How do you grip a protein surface crowded with charges of both signs? The site on this target, a resolvase from Cyanophyceae, is mostly loops, where acids and arginines sit beside a few greasy side chains. Water already suits those charged groups, so a binder must offer something in exchange for displacing it.

The target sequence: MLLSVEAVQKYLNRSRASVYRYANTDPDLLTPPYNQTKLNPELRRDKDDALEFRPQEVRRFAEEVLGLHPTIQVQPPEETLTHDLMRQMLQELRAIRQLLEGRE

The starting binder, a nanobody: EVQLQASGGGLVQAGGSLRLSCAASGSVYEIYSDAWYRQSPGKERELVAKSRSGKTSYADSVKGRFTISNDAAKNTVDLQMNSLKPEDTAVYYCNARVYYSTGGTYEARFVWGQGTQVTVSS

The two are predicted to dock like this:
């Protein structure tokens, strides 16, 4: 699920203006190249698409750029190579479950 | 390379219904943002429907008749077309954001599907 600017404000405990400042946007490019020092939004088809973010990217930005650290929960892996492997494992398990249930 | 395949087209009488489906082939991680386009002979390809994060948008000519949806179990993007009219005759194309991993790096891009012909007779 994609997070709105408002949801990112709550997750990061930051103002709306801060979230827009963090966001990797460009007045001349609908989709600027990935920038590890910024908060990279989800691809937009056109300007009518809202500025939204993947939860994994928000976590990456919080931890890697802002230095925020969750205090009391089991932390999911960060958005890194390890996150890619874990996400792939979850997809494979979901597919296996579907096969066992006899669905397509 | 990731490709999208649209299916479900065919010949139908005016007033009839069809359901188009768009599925990814190859290894994909996730499919987000979905859109359907159509192109009639001699005309430009036009956006018919799009969906993103629960927000849907339709061309005026199809509002109330077409419904875009996702089937998470099948990992498909569907277009339900009801009350079809002869002017809906076109090749229909899906276009979706595809997330996949290449060499340990996440990549996302919009991918076009192969078209499926819809013909609505009077």
């Amino acid at each position: 699920m994609l997070l709105s600017v408002e949801a990112v404000q709550k997750y990061l405990n930051r103002s709306r203006a801060s979230v827009y400042r963090y966001a990797n946007t460009d007045p001349d490019l609908l989709t600027p190249p990935y920038n590890q020092t910024k908060l990279n939004p989800e691809l937009r088809r056109d300007k009518d698409d809202a500025l939204e973010f993947r939860p994994q990217e928000v976590r990456r930005f919080a931890e890697e750029v802002l230095g925020l650290h969750p205090t009391i929960q089991v932390q999911p892996p960060e958005e890194t190579l390890t996150h890619d492997l874990m996400r792939q494992m979850l997809q494979e398990l979901r597919a296996i479950r579907q096969l066992l249930e006899g669905r397509e | 390379e990731v490709q999208l395949q649209a299916s479900g087209g065919g010949l139908v009488q005016a007033g009839g219904s069809l359901r188009l489906s768009c599925a990814a082939s190859g290894s994909v991680y996730e499919i987000y943002s979905d859109a359907w386009y159509r192109q009639s002979p001699g005309k430009e390809r036009e956006l018919v429907a799009k969906s993103r994060s629960g927000k849907t948008s339709y061309a005026d000519s199809v509002k109330g008749r077409f419904t875009i949806s996702n089937d998470a179990a099948k990992n498909t993007v569907d277009l339900q077309m009801n009350s079809l009219k002869p002017e809906d005759t076109a090749v229909y194309y899906c276009n979706a954001r595809v997330y996949y991993s290449t060499g340990g790096t996440y990549e996302a891009r919009f991918v076009w599907g192969q078209g499926t012909q819809v013909t609505v007779s009077s």

Every structure and binding outcome here is predicted, not measured. Residues are numbered sequentially along each chain, without an antibody numbering scheme, and each mutant is built on and compared with the best design so far.

## Mutant 1: position 29

Does Tyr29 to Lys improve the fit to the target?

Result: No, predicted binding is about the same. In the binder's CDR1 loop, Tyr29 rests against target Gln88, and its backbone hydrogen-bonds to target Gln91. Lysine holds no steady contact, the pose shifts, and binder Asn95 gains packing against target Arg45. The tyrosine looks dispensable, but the starting design stays.

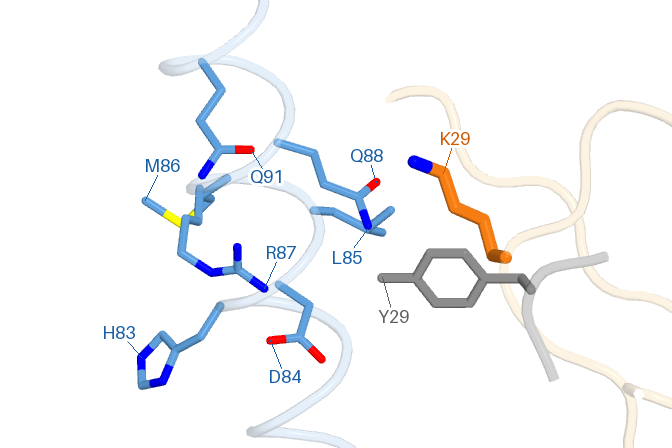
Tyr29 to Lys near target Gln88 and Gln91, with the old side chain gray, the new one orange and target residues blue. In every panel, a dashed line is a polar contact in that particular model; the text goes by what most predictions agree on, which may be fewer bonds.

## Mutant 2: positions 33, 53 and 110

Keep or cut Ser33 to Gly, Ser53 to Val and Phe110 to Leu?

Result: Cut; predicted binding worsens. Beforehand, Ser33 grazes target Arg45, Ser53 hydrogen-bonds to target Glu52, and Phe110 lies against target Leu43, Arg44 and Arg45. The mutant has no reliable pose. Losing a hydroxyl or the ring could matter, but the effects cannot be separated.

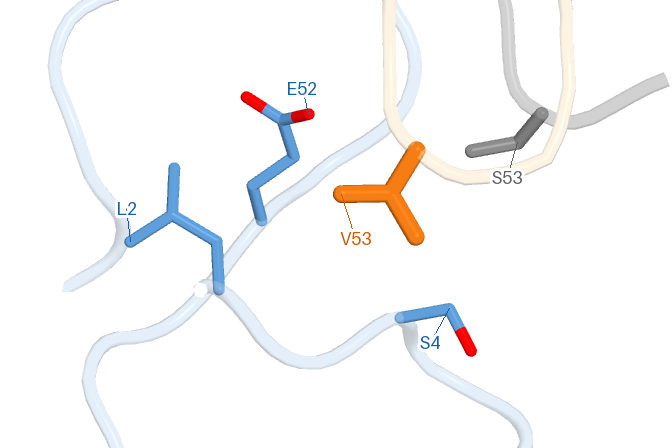
Ser53 to Val beside target Leu2, Ser4 and Glu52.

## Mutant 3: positions 29, 52 and 99

Would Tyr29 to Leu, Arg52 to Lys and Tyr99 to Phe make a stronger or weaker candidate?

Result: Weaker, the prediction suggests, with no convincing placement. Tyr29's contacts already seem optional, which casts suspicion on the others. Tyr99 hydrogen-bonds to target Arg54, while binder Arg52, in CDR2, forms a salt bridge with target Glu52.

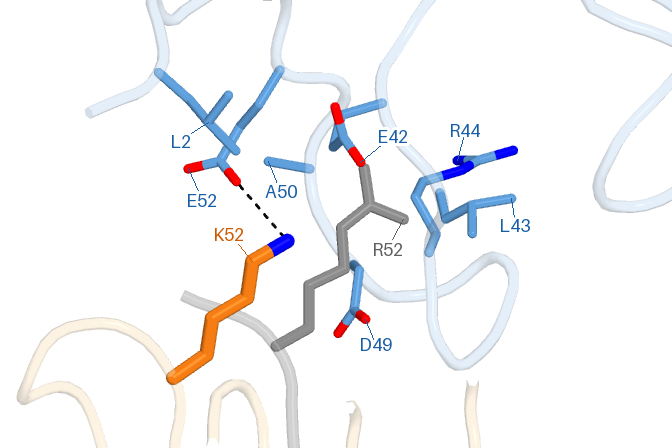
Arg52 to Lys among target Leu43, Ala50 and Glu52.

## Mutant 4: position 52

Does Arg52 to Lys alone reduce binding?

Result: Yes, predicted binding falls, and the pose becomes uncertain. Besides its salt bridge, Arg52 hydrogen-bonds to the backbone of target Leu43 and Ala50 and nestles against target Leu2 and Asp49. Lysine keeps the charge, but its single amine probably cannot serve all the partners that arginine's flat, branched guanidinium group reaches.

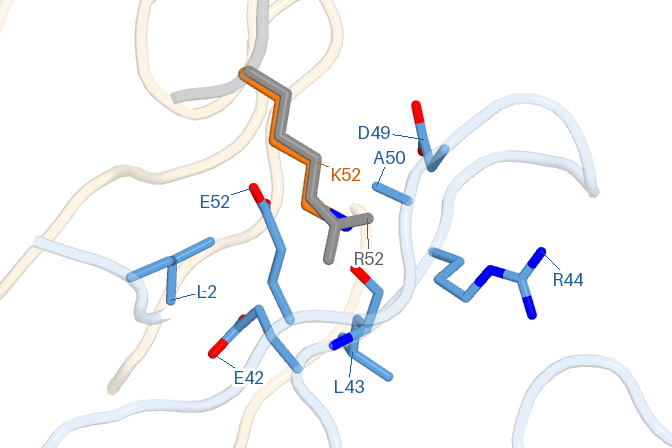
Arg52 to Lys, overlaid on the earlier pose, near target Leu43, Ala50 and Glu52.

## Mutant 5: position 29

Is Tyr29 to Pro a favorable change?

Result: Neutral, by prediction. The contacts with target Gln88 and Gln91 disappear, and proline makes no lasting replacements. Even a residue that constrains the backbone seems tolerated here.

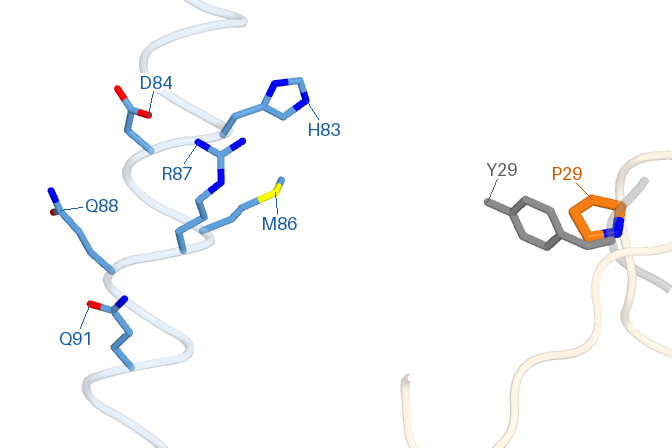
Tyr29 to Pro near target Arg87, Gln88 and Gln91.

## Mutant 6: positions 50, 97 and 110

Do Lys50 to His, Arg97 to Trp and Phe110 to Ala improve complementarity?

Result: No, modelled binding worsens sharply, leaving no dependable pose. Lys50 originally forms salt bridges with target Asp46 and Asp49, and Arg97 with target Glu42. The mutant gives up both positive charges along with the Phe110 ring, and any of these losses could contribute.

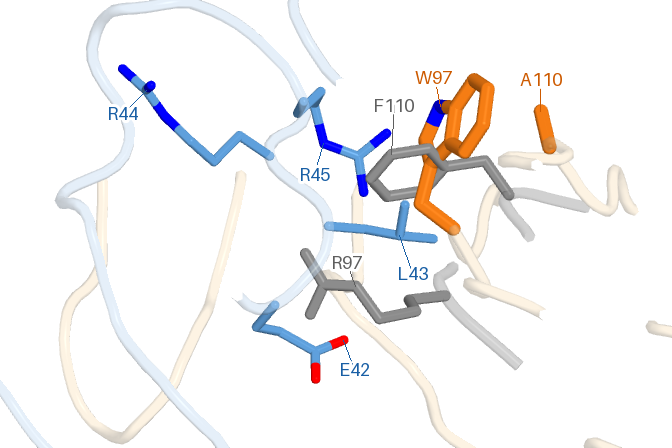
Arg97 to Trp and Phe110 to Ala, overlaid on the earlier pose, beside target Glu42 through Arg45.

## Mutant 7: positions 52, 104 and 109

What is the call on Arg52 to Glu, Gly104 to Asn and Arg109 to Met?

Result: Cut; computed binding drops, and the placement is uncertain. Gly104 has no regular target partner and Arg109 only brushes target Leu43. Reversing the charge of the well-connected Arg52 is the likeliest cause, though this mutant does not isolate it.

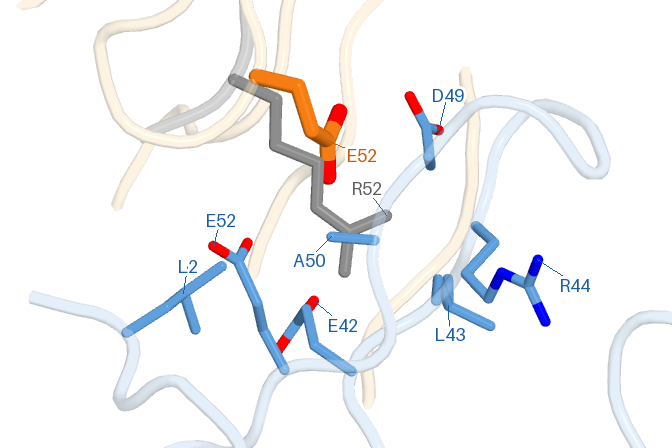
Arg52 to Glu, overlaid on the earlier pose, near target Asp49 and Glu52.

## Mutant 8: position 29

Would Tyr29 to Phe be a stronger or weaker candidate?

Result: Neither; it is predicted to be about equivalent. Phenylalanine keeps the ring but not the contacts with target Gln88 and Gln91, again suggesting that they contribute little.

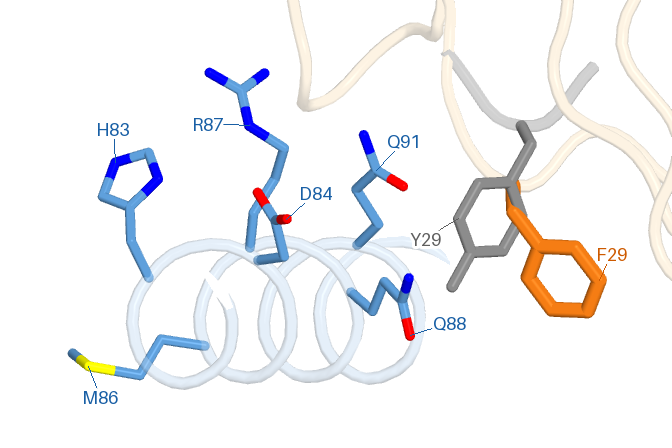
Tyr29 to Phe near target Gln88 and Gln91.

## Mutant 9: position 110

Does Phe110 to Ala reduce binding?

Result: Yes, predicted binding falls steeply, and no trustworthy pose remains. This CDR3 ring covers target Leu43, Arg44 and Arg45, a sensible match because arginines, like leucine, offer hydrocarbon to pack against. Alanine's methyl group is presumably too small for the job. This loss alone could account for mutant 6.

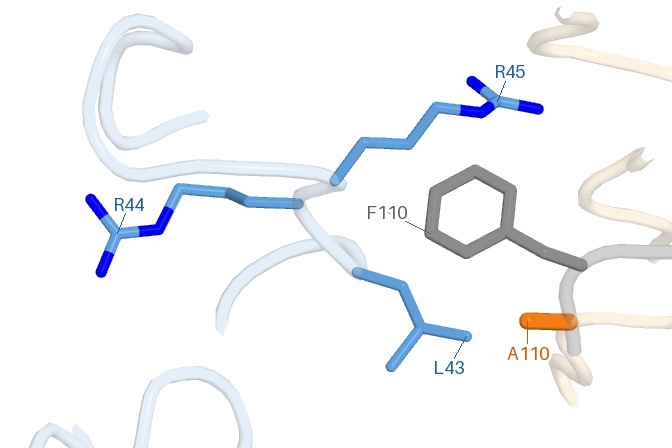
Phe110 to Ala against target Leu43, Arg44 and Arg45.

## Mutant 10: position 52

Could Arg52 to Ser be a favorable change?

Result: No, it is predicted to be unfavorable, with no clear pose. Serine can donate a hydrogen bond, but it is probably too short to reach the target backbone as arginine does, and it has no charge for target Glu52.

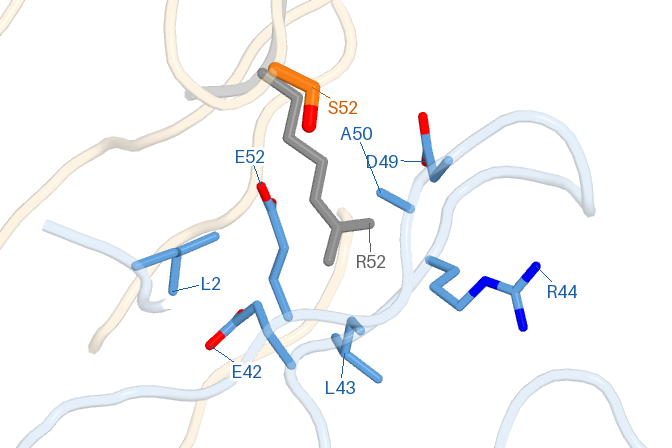
Arg52 to Ser, overlaid on the earlier pose, near target Leu43, Ala50 and Glu52.

## Mutant 11: position 52

Does Arg52 to Glu alone improve the fit?

Result: No, modelled binding worsens. Without a reliable pose the reason is an inference, but glutamate cannot replace arginine's hydrogen-bond donors and would bring negative charge toward target Asp49 and Glu52.

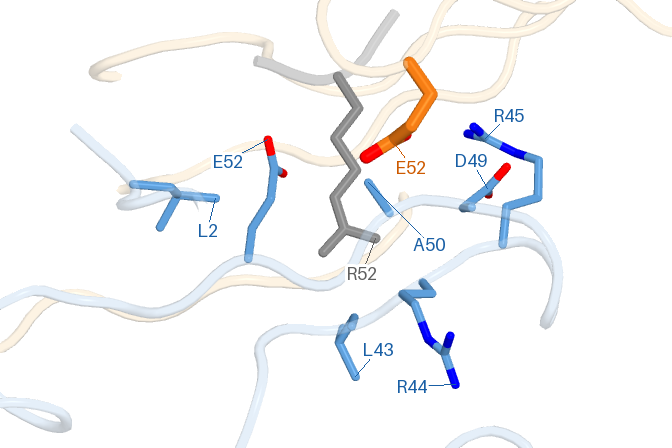
Arg52 to Glu among target Leu43, Asp49 and Glu52.

## Mutant 12: position 99

Tyr99 to Phe: keep, cut or indifferent?

Result: Indifferent; predicted binding is flat. Tyrosine packs against and hydrogen-bonds to target Arg54, whereas phenylalanine only skims it. That bond apparently adds little, perhaps because water can substitute. The starting design remains the best so far.

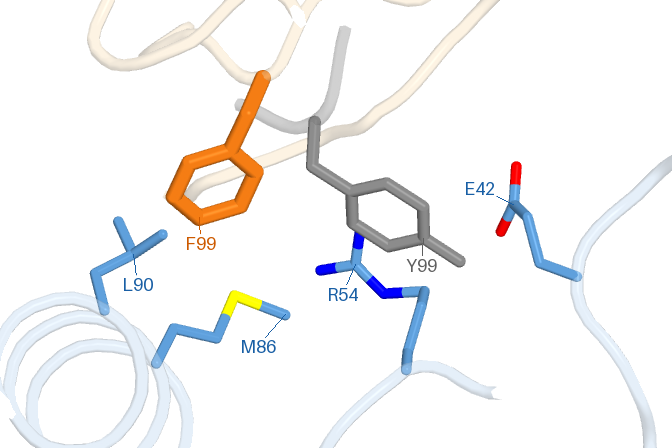
Tyr99 to Phe near target Glu42 and Arg54.

## Mutant 13: position 97

Would Arg97 to Ser make a stronger or weaker candidate?

Result: Stronger, the prediction suggests, and it becomes the best design so far. In CDR3, Arg97 leans on target Glu42 and Leu43 and forms a salt bridge with the glutamate. Serine simply hydrogen-bonds to Glu42, but contacts appear elsewhere: binder Tyr32 packs against target Met1 and Arg54, and framework Tyr37 hydrogen-bonds to target Arg45. A smaller residue may let the surrounding surfaces settle together, outweighing the lost salt bridge.

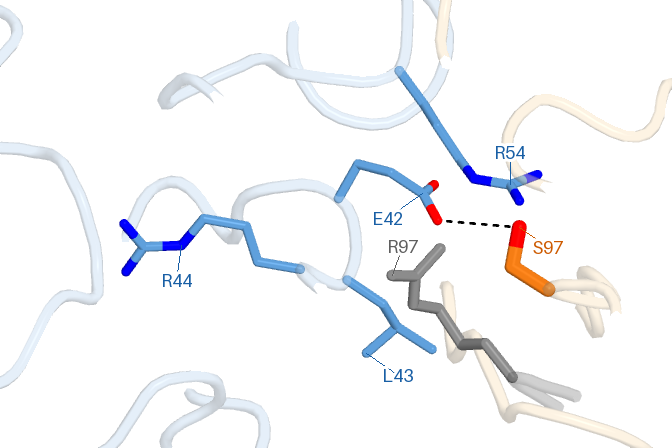
Arg97 to Ser beside target Glu42, Leu43 and Arg54.

## Mutant 14: position 97

Does Ser97 to Asp reduce binding?

Result: Yes, greatly, according to the prediction, and the pose is no longer dependable. Aspartate is also small, but it would face target Glu42 with a like charge in place of a hydrogen-bonding hydroxyl. Repulsion is a plausible explanation. Ser97 stays.

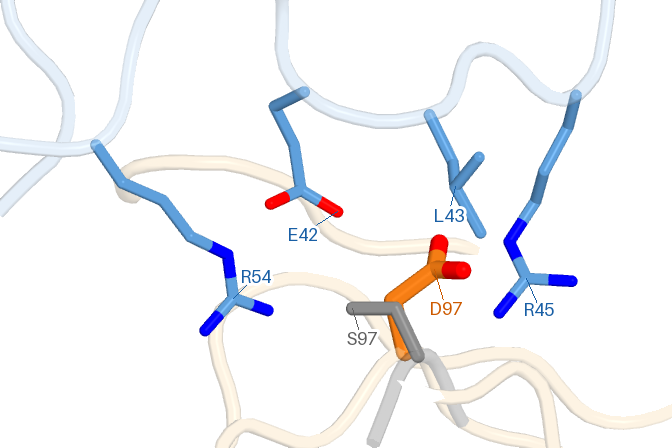
Ser97 to Asp, overlaid on the earlier pose, near target Glu42 and Arg45.

## Mutant 15: positions 29, 33 and 106

Are Tyr29 to Ile, Ser33 to Asn and Tyr106 to Arg favorable together?

Result: Yes, predicted binding improves, and all three carry forward. Position 29 has no steady contact before or after. Ser33 by now hydrogen-bonds to target Arg45 through both side chain and backbone. Asparagine preserves those bonds, packs against and hydrogen-bonds to target Glu42, and bonds to the backbone of target Leu43. Arg106 rests on target Arg60, as the tyrosine does, and adds a salt bridge to Glu64 on that helix. The longer amide and the new charge pair could each help, but neither is tested alone.

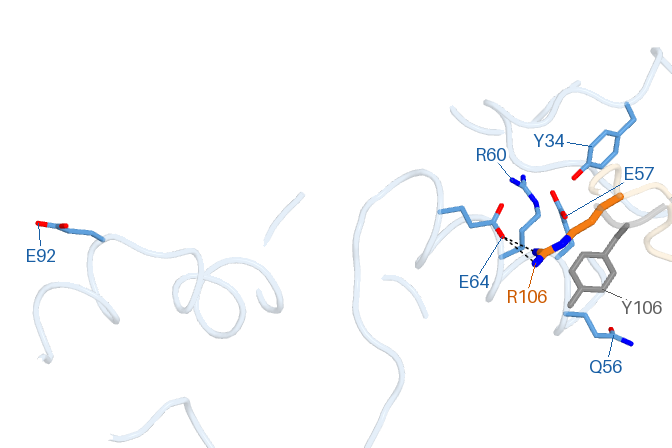
Tyr106 to Arg near target Tyr34, Arg60 and Glu64.

## Mutant 16: positions 52, 95 and 106

Do Arg52 to Asp, Asn95 to Asp and Arg106 to Ile improve complementarity?

Result: No, computed binding is far worse, with no credible pose. The mutations remove the arginines paired with target Glu52 and Glu64, and alter Asn95, a hydrogen-bond partner of target Arg45. Position 52 is a familiar suspect, but the blame may be shared.

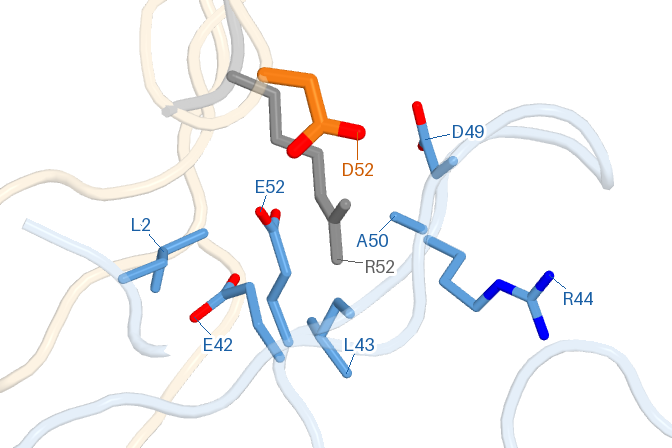
Arg52 to Asp, overlaid on the earlier pose, near target Glu42, Asp49 and Glu52.

## Mutant 17: positions 32, 33 and 52

Keep or cut Tyr32 to Trp, Asn33 to Glu and Arg52 to Ile?

Result: Cut; predicted binding is much worse, and the placement is unresolved. Tryptophan adds bulk where Tyr32 meets target Met1, Leu2 and Arg54. Glu33 would put an acid beside target Glu42, and isoleucine cannot reproduce Arg52's polar bonds. Each is a plausible liability.

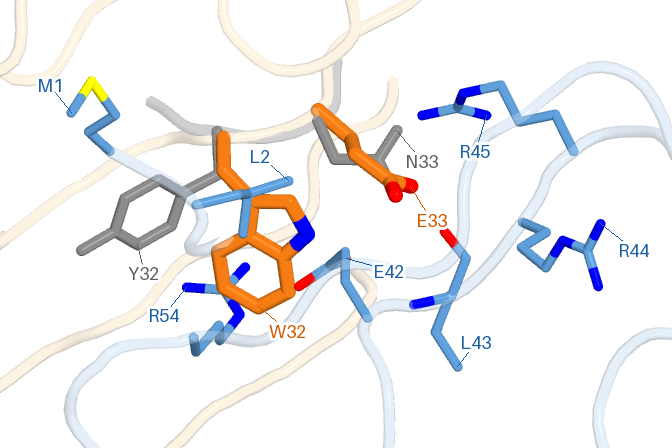
Tyr32 to Trp and Asn33 to Glu, overlaid on the earlier pose, near target Met1, Glu42 and Arg45.

## Mutant 18: position 105

Would Thr105 to Ser be stronger or weaker?

Result: Neither; modelled binding is about the same. Neither residue holds a contact with the target, so dropping a methyl group probably goes unnoticed at the interface. Thr105 stays.

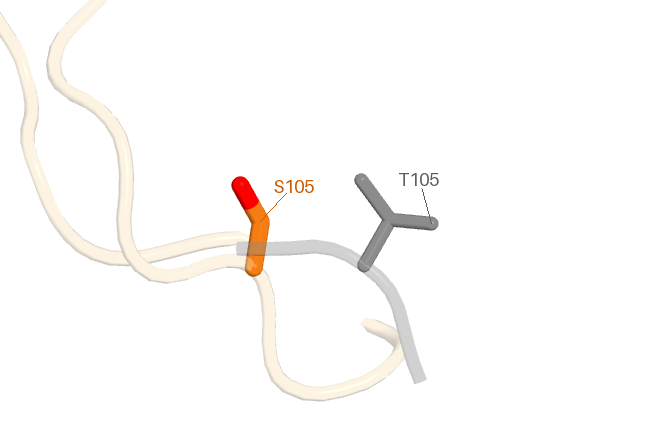
Thr105 to Ser, with the old binder overlaid on the new pose and no target residue close enough to draw.

## Mutant 19: positions 29, 32 and 102

Do Ile29 to Phe, Tyr32 to Glu and Thr102 to Ser reduce binding?

Result: No, they increase predicted binding, and all three are kept. Where isoleucine has no steady partner, Phe29 packs against target Gln56. Glu32 gives up the tyrosine's contact with target Arg54, stays against target Met1 and Leu2, and adds a hydrogen bond to the Met1 backbone. Position 102 makes no lasting contact either way. The two CDR1 mutations are the likelier contributors, though neither is isolated here, and Phe29 is neutral in the starting design.

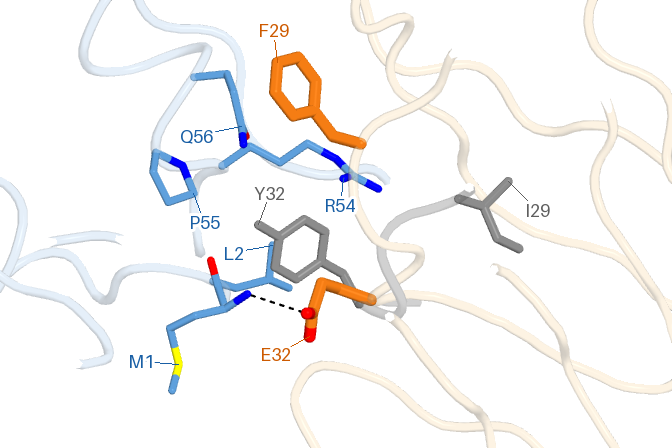
Tyr32 to Glu and Ile29 to Phe near target Met1, Leu2, Arg54 and Gln56.

## What this target wants

Mutant 19 is the best design overall, predicted to bind far better than the start and with a confidently modelled interface. It carries Tyr29 to Phe, Tyr32 to Glu, Ser33 to Asn, Arg97 to Ser, Thr102 to Ser and Tyr106 to Arg.

Its sequence: EVQLQASGGGLVQAGGSLRLSCAASGSVFEIENDAWYRQSPGKERELVAKSRSGKTSYADSVKGRFTISNDAAKNTVDLQMNSLKPEDTAVYYCNASVYYSSGGTREARFVWGQGTQVTVSS

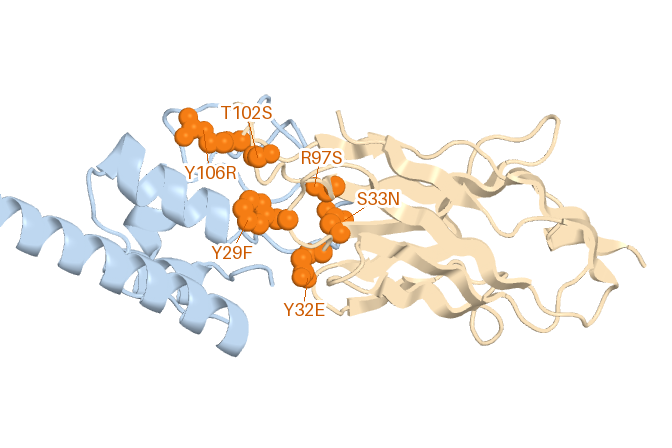
The final complex, with the target pale blue, the binder pale orange and side chains that differ from the start as orange spheres.

The predictions favor a binder built around the target loop from Glu42 to Glu52. On the binder, they call for arginine at 52, combining charge with hydrogen bonds to the target backbone, and a large hydrophobic side chain, here phenylalanine, at 110 over target Leu43 and Arg45. At 97, they prefer a small, neutral serine facing target Glu42. Binder Lys50 pairs with the loop's aspartates, and Tyr37 and Asn95 hydrogen-bond to target Arg45, though none of these three is tested alone.

The predictions also favor the combinations that bring in Asn33 with Arg106, and Phe29 with Glu32. Binder position 29 is otherwise tolerant, and conservative changes at 99 and 105 make little difference. What they warn against is replacing Arg52, even with lysine, shrinking Phe110 to alanine, or putting an acid at 97.